# Nanobody substitutions against an Archangium AgmX/PglI domain protein

A phenylalanine stood out among the aliphatic and charged side chains at a helical site on the target, the AgmX/PglI C-terminal domain-containing protein from Archangium. The binder was a 125-residue nanobody, numbered sequentially along its chain, as was the target.

Target sequence: VPPAAEPPSSIEEGEEPMPELPPGTWDPEEVRVALRAVQPLVRECLVDAALRHPGAQTVRLRFTLEARGERGGFQRPEVVESTLQDPFVLACLLDAFADTQFSAPPGKAPLTLTHPFHFRPRKDGGP

Starting nanobody: EVQLVESGGGLVQPGGSLRLSCAASGFTISDYFVAWFRQAPGKEREGVSGINIAKGRTYYADSVKGRFTISSDNAKNTVYLQMNSLRPEDTAVYYCARNRRPFSPRYGIPLFGYWGKGTLVTVSS

Predicted complex (target, then binder):
């Protein structure tokens, strides 16, 4: 017998502008590739958060993009600001970054970024 | 069938200690993220502590750090929450929860979908 159906998930996410990058480092598209690679796991964390927390929330993460060979990763992710006092959502986000790899050009110097995640439960799609 | 059965709740004085147990069946705890939540009357359910046995990681809400300790006994398929220095604001029904999906390298992230029925902890002066 298959397990019970998962509850529907529905969130609204805020727009996240690309930060200005230092000259001679990662191109904006390379950063977009990295952020797109982590987004499916981040979305799962944010859906879980919205099931337990009403209202608009913000979590701001700092992390370092590093390339090793032709593979990139997120190093030393950390929470720098959060409206949530939920250790599991924060751990979920940190693990999402730690577990994600992406295609990256070789030879790039590490780049540290801070990125906000804004979200809220969707009123018409919630339980 | 996945089941999570909490025990160990009760009435205790401020400053006291309790140990909660979450006996799991229908799955192996080391393959999943297992966590404790609590809900006080009139309040939203909140995360308390969690354990990712495969990664060797434990997690705590700021309000319980230094007072509560999560651990596991894989042979008994049981997760524990040792609660020390209890305060009246720790009064709540405590629930054990497991993430929805089997643990995997890509999806070791807690999206909780299985819940026990809870055990009541009352801290009363």
């Amino acid at each position: 017998v298959p397990p019970a159906a998962e509850p529907p998930s529905s969130i609204e996410e805020g727009e996240e502008p690309m930060p200005e990058l230092p000259p001679g480092t990662w191109d904006p598209e390379e950063v977009r590739v990295a952020l797109r690679a982590v987004q499916p796991l981040v979305r799962e964390c944010l859906v879980d958060a919205a099931l337990r927390h009403p209202g608009a929330q913000t979590v701001r993460l700092r992390f370092t993009l590093e390339a090793r060979g032709e593979r990139g990763g997120f190093q030393r992710p950390e929470v720098v600001e959060s409206t949530l006092q939920d250790p599991f959502v924060l751990a979920c986000l940190l693990d999402a970054f730690a577990d994600t790899q992406f295609s990256a050009p070789p030879g790039k110097a590490p780049l540290t970024l801070t990125h906000p995640f804004h979200f809220r439960p969707r009123k018409d799609g919630g339980p | 069938e996945v089941q999570l059965v909490e025990s160990g709740g009760g009435l205790v004085q401020p400053g006291g200690s309790l140990r909660l147990s979450c006996a799991a069946s229908g799955f192996t705890i080391s393959d999943y993220f297992v966590a404790w939540f609590r809900q006080a009357p009139g309040k939203e359910r909140e995360g308390v502590s969690g354990i990712n046995i495969a990664k060797g990681r434990t997690y705590y809400a700021d309000s319980v750090k230094g007072r509560f300790t999560i651990s596991s006994d894989n042979a008994k398929n049981t997760v524990y929450l040792q609660m020390n220095s209890l305060r009246p604001e720790d009064t709540a029904v405590y629930y054990c929860a497991r993430n929805r999906r089997p643990f995997s390298p890509r999806y070791g992230i807690p999206l909780f979908g299985y819940w026990g029925k809870g055990t009541l902890v009352t801290v009363s002066s």

Every structure and outcome here is a prediction, with no binding measurement behind it.

In the starting model, that phenylalanine, target F88, lay against binder F33, A35, F37, Y59 and F112. Binder CDR2 reached target D95 and D99, while CDR3 ran across target L41, E44, D48 and C92. Each design was made from, and compared with, the best one so far, called the parent.

## A35Y and F112N

The calculation disfavored A35Y with F112N. Binder A35 in CDR1 and F112 in CDR3 had both rested against target F88, and the variant could not be placed with confidence. Tyrosine may have crowded the ring, or asparagine may have removed useful nonpolar cover.

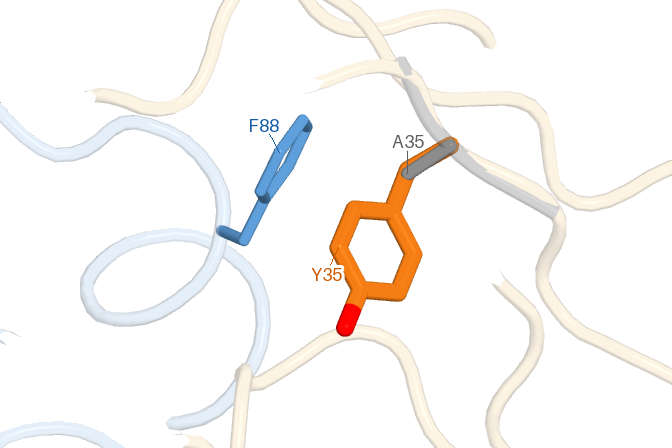
A35Y near target F88, with the variant laid onto the parent's pose (old side chain gray, new one orange, target residues blue). The close-ups each come from a single predicted structure, whose polar contacts are dashed; the description keeps to bonds found in a majority of the models.

## P105L and I109L

The CDR3 pair P105L and I109L left the calculation indifferent, so the parent stayed. Neither proline nor leucine at binder 105 held a steady contact. Binder I109 had leaned on target C92, whereas leucine only grazed E44, suggesting that the original contact contributed little in this pose.

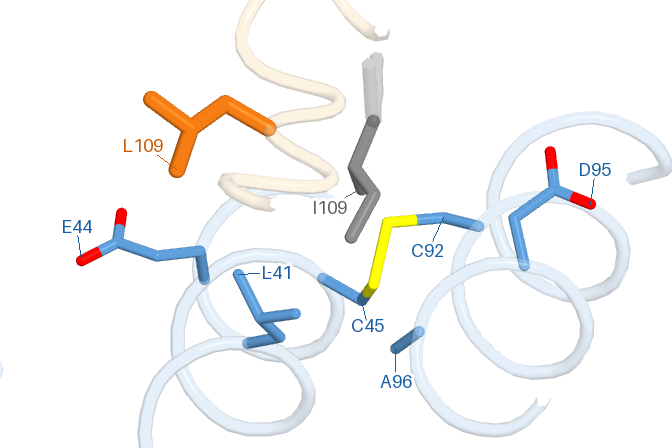
I109L with target L41, E44, C92 and D95.

## L111N

L111N was favored by the calculation and became the parent. In CDR3, leucine had pressed against target D48; asparagine hydrogen-bonded to it, and an amide is a more natural partner for a carboxylate. The pose also shifted: binder R57 gained a salt bridge to target D99, Y59 reached target L94, and I109 met target R52. The benefit may have come partly from this resettling.

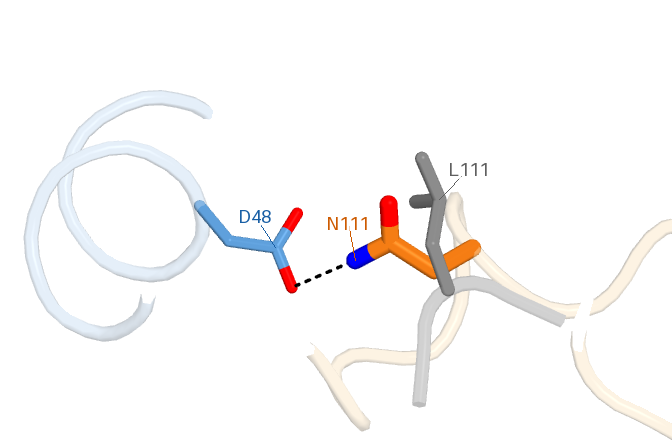
L111N beside target D48, with the old binder laid onto the new pose.

## P105I and Y107F

Together, P105I and Y107F were disfavored. Binder Y107 in CDR3 had covered target F88, A91, C92 and D95 and hydrogen-bonded to D95, while P105 skimmed L41, E44 and C92. In the shifted pose, neither replacement engaged steadily, and the packing on target L94 and R52 disappeared. Losing the tyrosine hydroxyl was a plausible cause, though it was not tested alone.

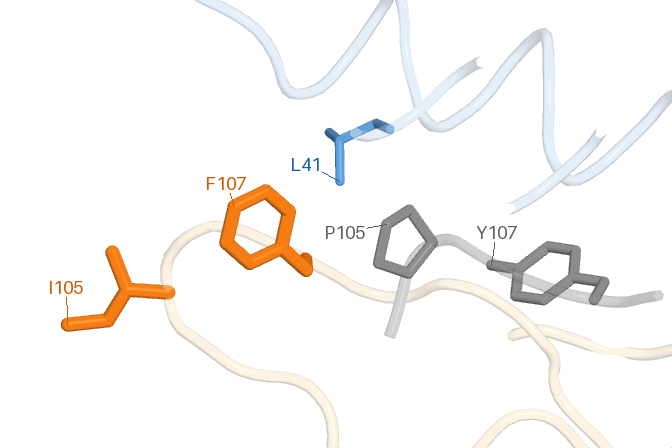
Y107F and P105I with target L41, the old binder laid onto the new pose.

## R101D and P105R

The calculation strongly favored R101D with P105R, and both were carried forward. Where proline had made only glancing contact, binder R105 lay along target L41, D95 and A96 and formed a salt bridge with D99. Its long chain and charged tip seemed suited to this partly nonpolar, partly acidic patch. Binder N52 also gained a hydrogen bond to target D95, and R57 reached A98. CDR3 position 101 had no steady contact either way, but an indirect contribution remained possible.

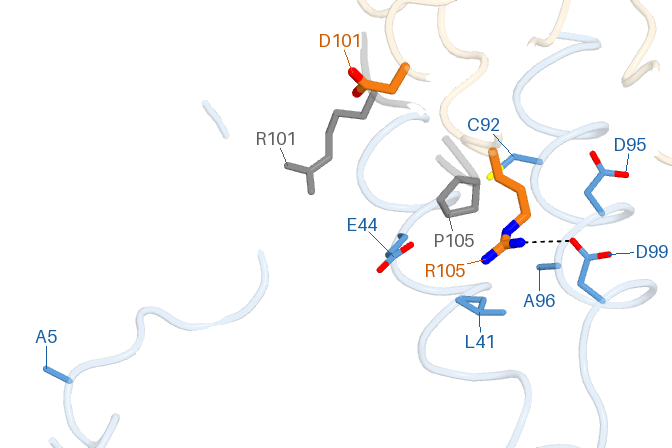
P105R and R101D with target L41, D95, A96 and D99.

## F33Y and R57K

F33Y combined with R57K was strongly disfavored, and no reliable pose emerged. Binder F33 had sat against target F88, while R57 in CDR2 had formed salt bridges with target D95 and D99 and touched A98. Both substitutions looked conservative, but one added a hydroxyl beside a nonpolar ring and the other shortened a charged side chain. Their effects could not be separated here.

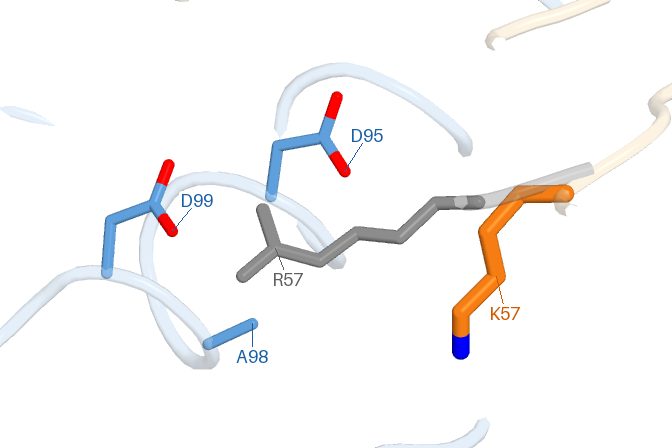
R57K with target D95, A98 and D99.

## Y59F and R106Q

Y59F and R106Q were heavily disfavored by the calculation. At binder 59 in CDR2, phenylalanine kept the packing on target A91 and L94 but lost contact with D95, including the hydrogen bond. In CDR3, Q106 traded arginine's salt bridge with target D48 for a hydrogen bond to the E44 backbone. Binder R57 also lost its bridge to target D99, although K55 gained one. Weaker pairing with the target's acids probably mattered.

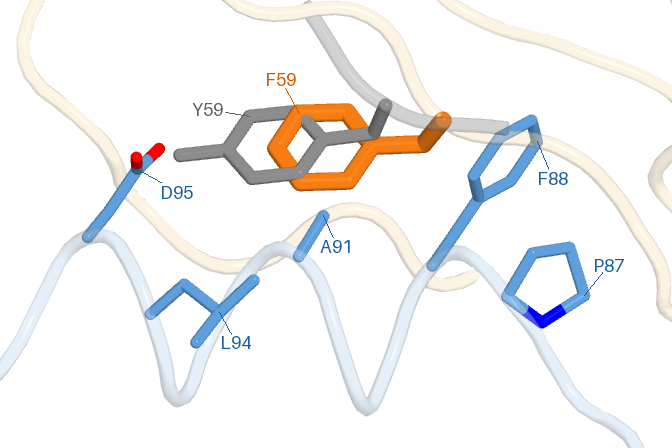
Y59F with target F88, A91, L94 and D95.

## R105I and I109P

R105I with I109P was neither favored nor disfavored, and the parent was retained. Binder I105 gave up the salt bridge to target D99 but kept L41, D95 and A96 and added C45 and C92, while binder K55 paired with D99. Proline at binder 109 met target R52 as isoleucine had, and R106 lost its bridge to target D48. Added nonpolar packing may have offset the losses.

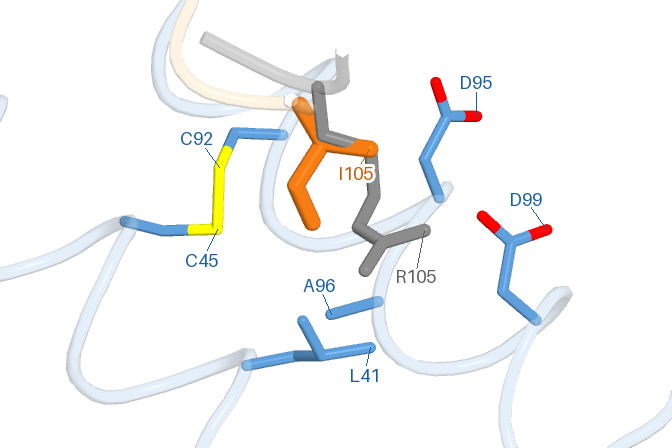
R105I with target L41, C45, C92, D95, A96 and D99.

## R105W and N111R

Introducing R105W and N111R gave a strongly disfavored design. The pose moved, and tryptophan kept none of the steady contacts of binder R105. Binder N111, by now only brushing target D48, became an arginine that grazed target R52. The indole may have been too bulky, or the new positive charge unwelcome near another arginine.

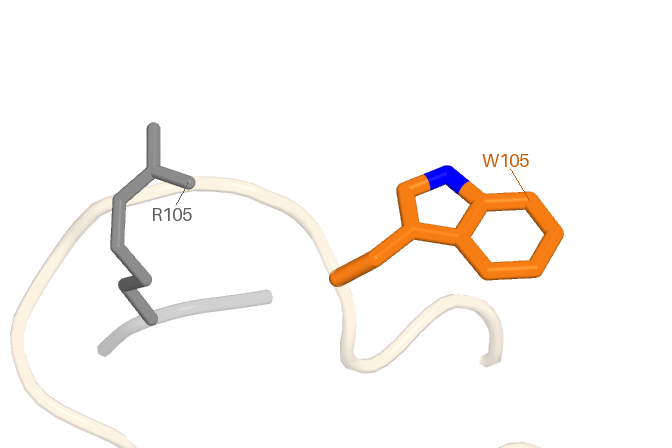
R105W, with the old binder laid onto the new pose and no target residue close enough to be drawn.

## F33V and R105K

The calculation strongly disfavored F33V with R105K. Valine lost binder F33's contact with target F88, and lysine, despite keeping the charge at 105, found no steady partner. As the pose shifted, binder Y59 left target L94 and met F88. Valine may have been too short to hold the target's ring, although lysine could have shared the blame.

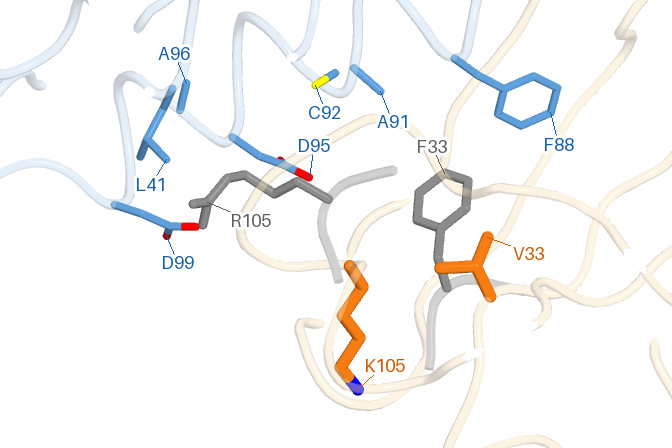
R105K and F33V with target L41, F88, D95 and D99.

## G50Y and Y59N

G50Y and Y59N, both in CDR2, were disfavored by a wide margin, with no dependable pose. Binder G50 had just reached target F88, so tyrosine may have had no room there. Asparagine removed the ring that let binder Y59 lie on target A91 and L94 while hydrogen-bonding to D95.

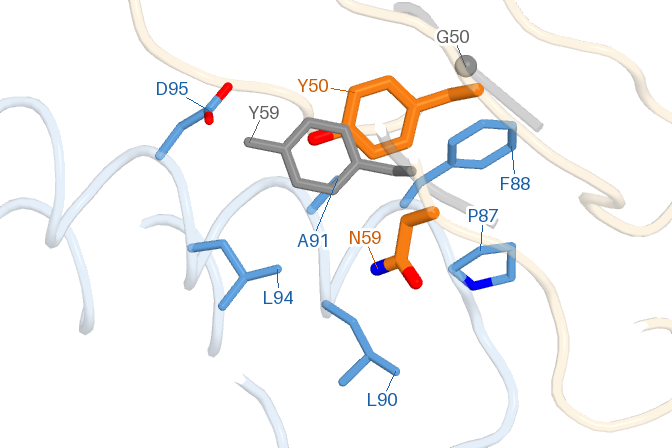
Y59N and G50Y with target F88, A91, L94 and D95.

## F33Y

On its own, F33Y was strongly disfavored by the calculation. Tyrosine still lay against target F88, but binder N52 lost its hydrogen bond to target D95, and Y59 no longer packed there. New links from binder K55 to target D99 and from the G108 backbone to target D48 did not compensate. The hydroxyl was perhaps hard to accommodate in this nonpolar cluster, and it could have sufficed to explain the earlier result with R57K.

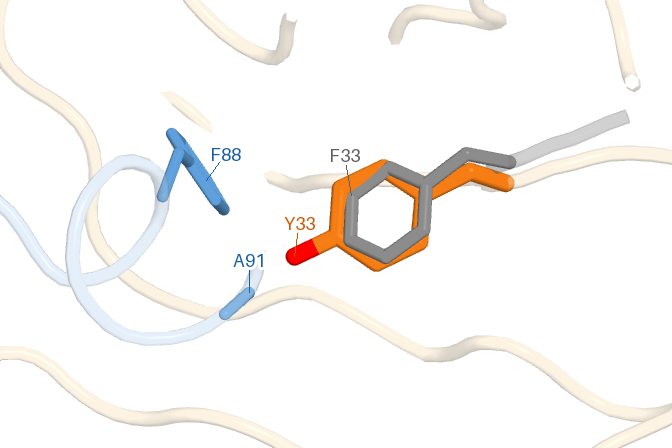
F33Y with target F88 and A91.

## R100K and I109Y

The calculation favored R100K with I109Y, making this the new parent. CDR3 position 100 had no steady contact before or after. Binder Y109 met target R52, as isoleucine had, but offered an aromatic face that could suit a guanidinium group. The backbone of binder R45 gained a hydrogen bond to the same arginine, and K55 bridged to target D99, while binder contacts with target L94 and A98 and N52's bond to D95 lapsed. Neither substitution could be credited alone.

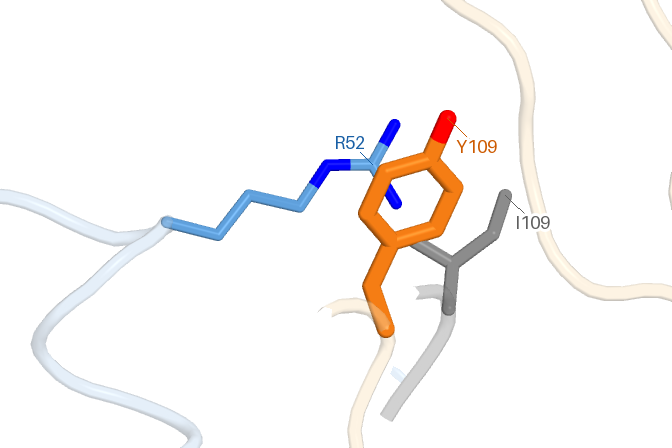
I109Y beside target R52.

## R57N

R57N made no real difference to the calculation and was not kept. Binder R57 had formed salt bridges with target D95 and D99, whereas asparagine only skimmed D95. Binder R105 picked up a bridge to target D99, and P110 met D48. With binder K55 and R105 available to serve the acidic patch, R57 appeared dispensable in this parent.

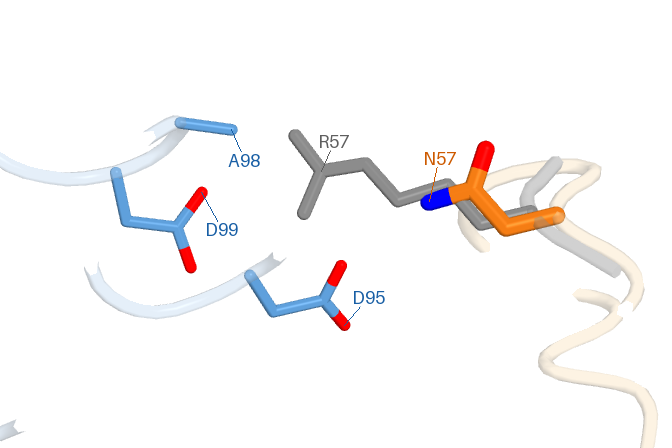
R57N with target D95, A98 and D99.

## R105I and P110D

R105I with P110D was favored by the calculation, and both were kept. Isoleucine preserved the packing of binder R105 on target L41, C92, D95 and A96, without the salt bridge it had made to E44 in this parent. In CDR3, P110 had touched target L51; aspartate instead formed a salt bridge with target R52. Binder N52 and Y59 regained contacts with target D95 and L94, while R45 lost its bond to target R52 and K55 its bridge to D99. Since R105I had appeared in a neutral pair earlier, P110D was the likelier source of the gain, though it was never isolated.

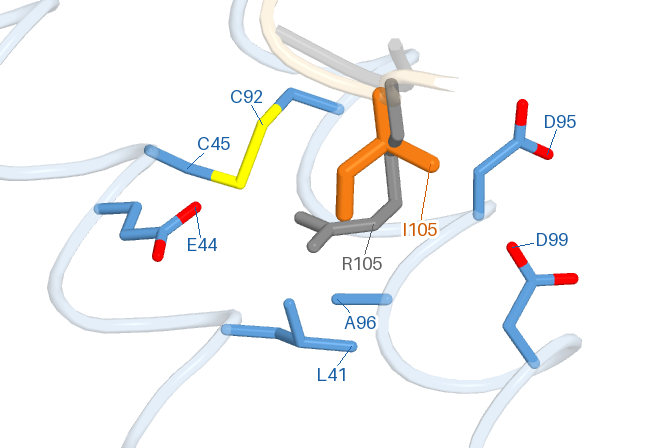
R105I with target L41, C92, D95 and A96.

## The resulting nanobody

This last design was the best overall. It carried R100K, R101D, P105I, I109Y, P110D and L111N, all in CDR3. The calculation strongly favored it over the start and modelled its interface with confidence.

Final sequence: EVQLVESGGGLVQPGGSLRLSCAASGFTISDYFVAWFRQAPGKEREGVSGINIAKGRTYYADSVKGRFTISSDNAKNTVYLQMNSLRPEDTAVYYCARNKDPFSIRYGYDNFGYWGKGTLVTVSS

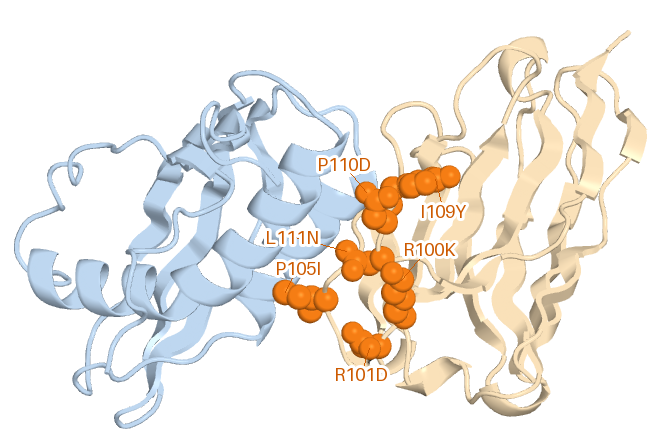
The final complex, with the target pale blue, the binder pale orange and the side chains that differ from the start as orange spheres.

## What the predictions favored at this site

The predictions favored nonpolar cover for target F88, supplied by binder F33, A35, F37 and F112 along with the ring of Y107. Phenylalanine at 33 had the clearest support, since an added hydroxyl alone was strongly disfavored.

The target's acids were best met by hydrogen-bond donors and positive charge. Binder Y59 and Y107 combined packing with hydrogen bonds to target D95, while binder R106 and N111 served D48. Binder R57 bridged target D95 and D99 but was replaceable by asparagine in one parent. At binder 105, arginine or isoleucine could cover target L41 and A96, so charge seemed optional. Target R52 was well matched by an aromatic residue at binder 109 and an acid at 110.

The predictions argued against altering binder F33 and, less firmly because the substitutions came in pairs, against bulk at 35 or 50, a small polar residue at 112, tryptophan or lysine at 105, arginine at 111, removing the charge at 106, and losing either tyrosine at 59 or 107.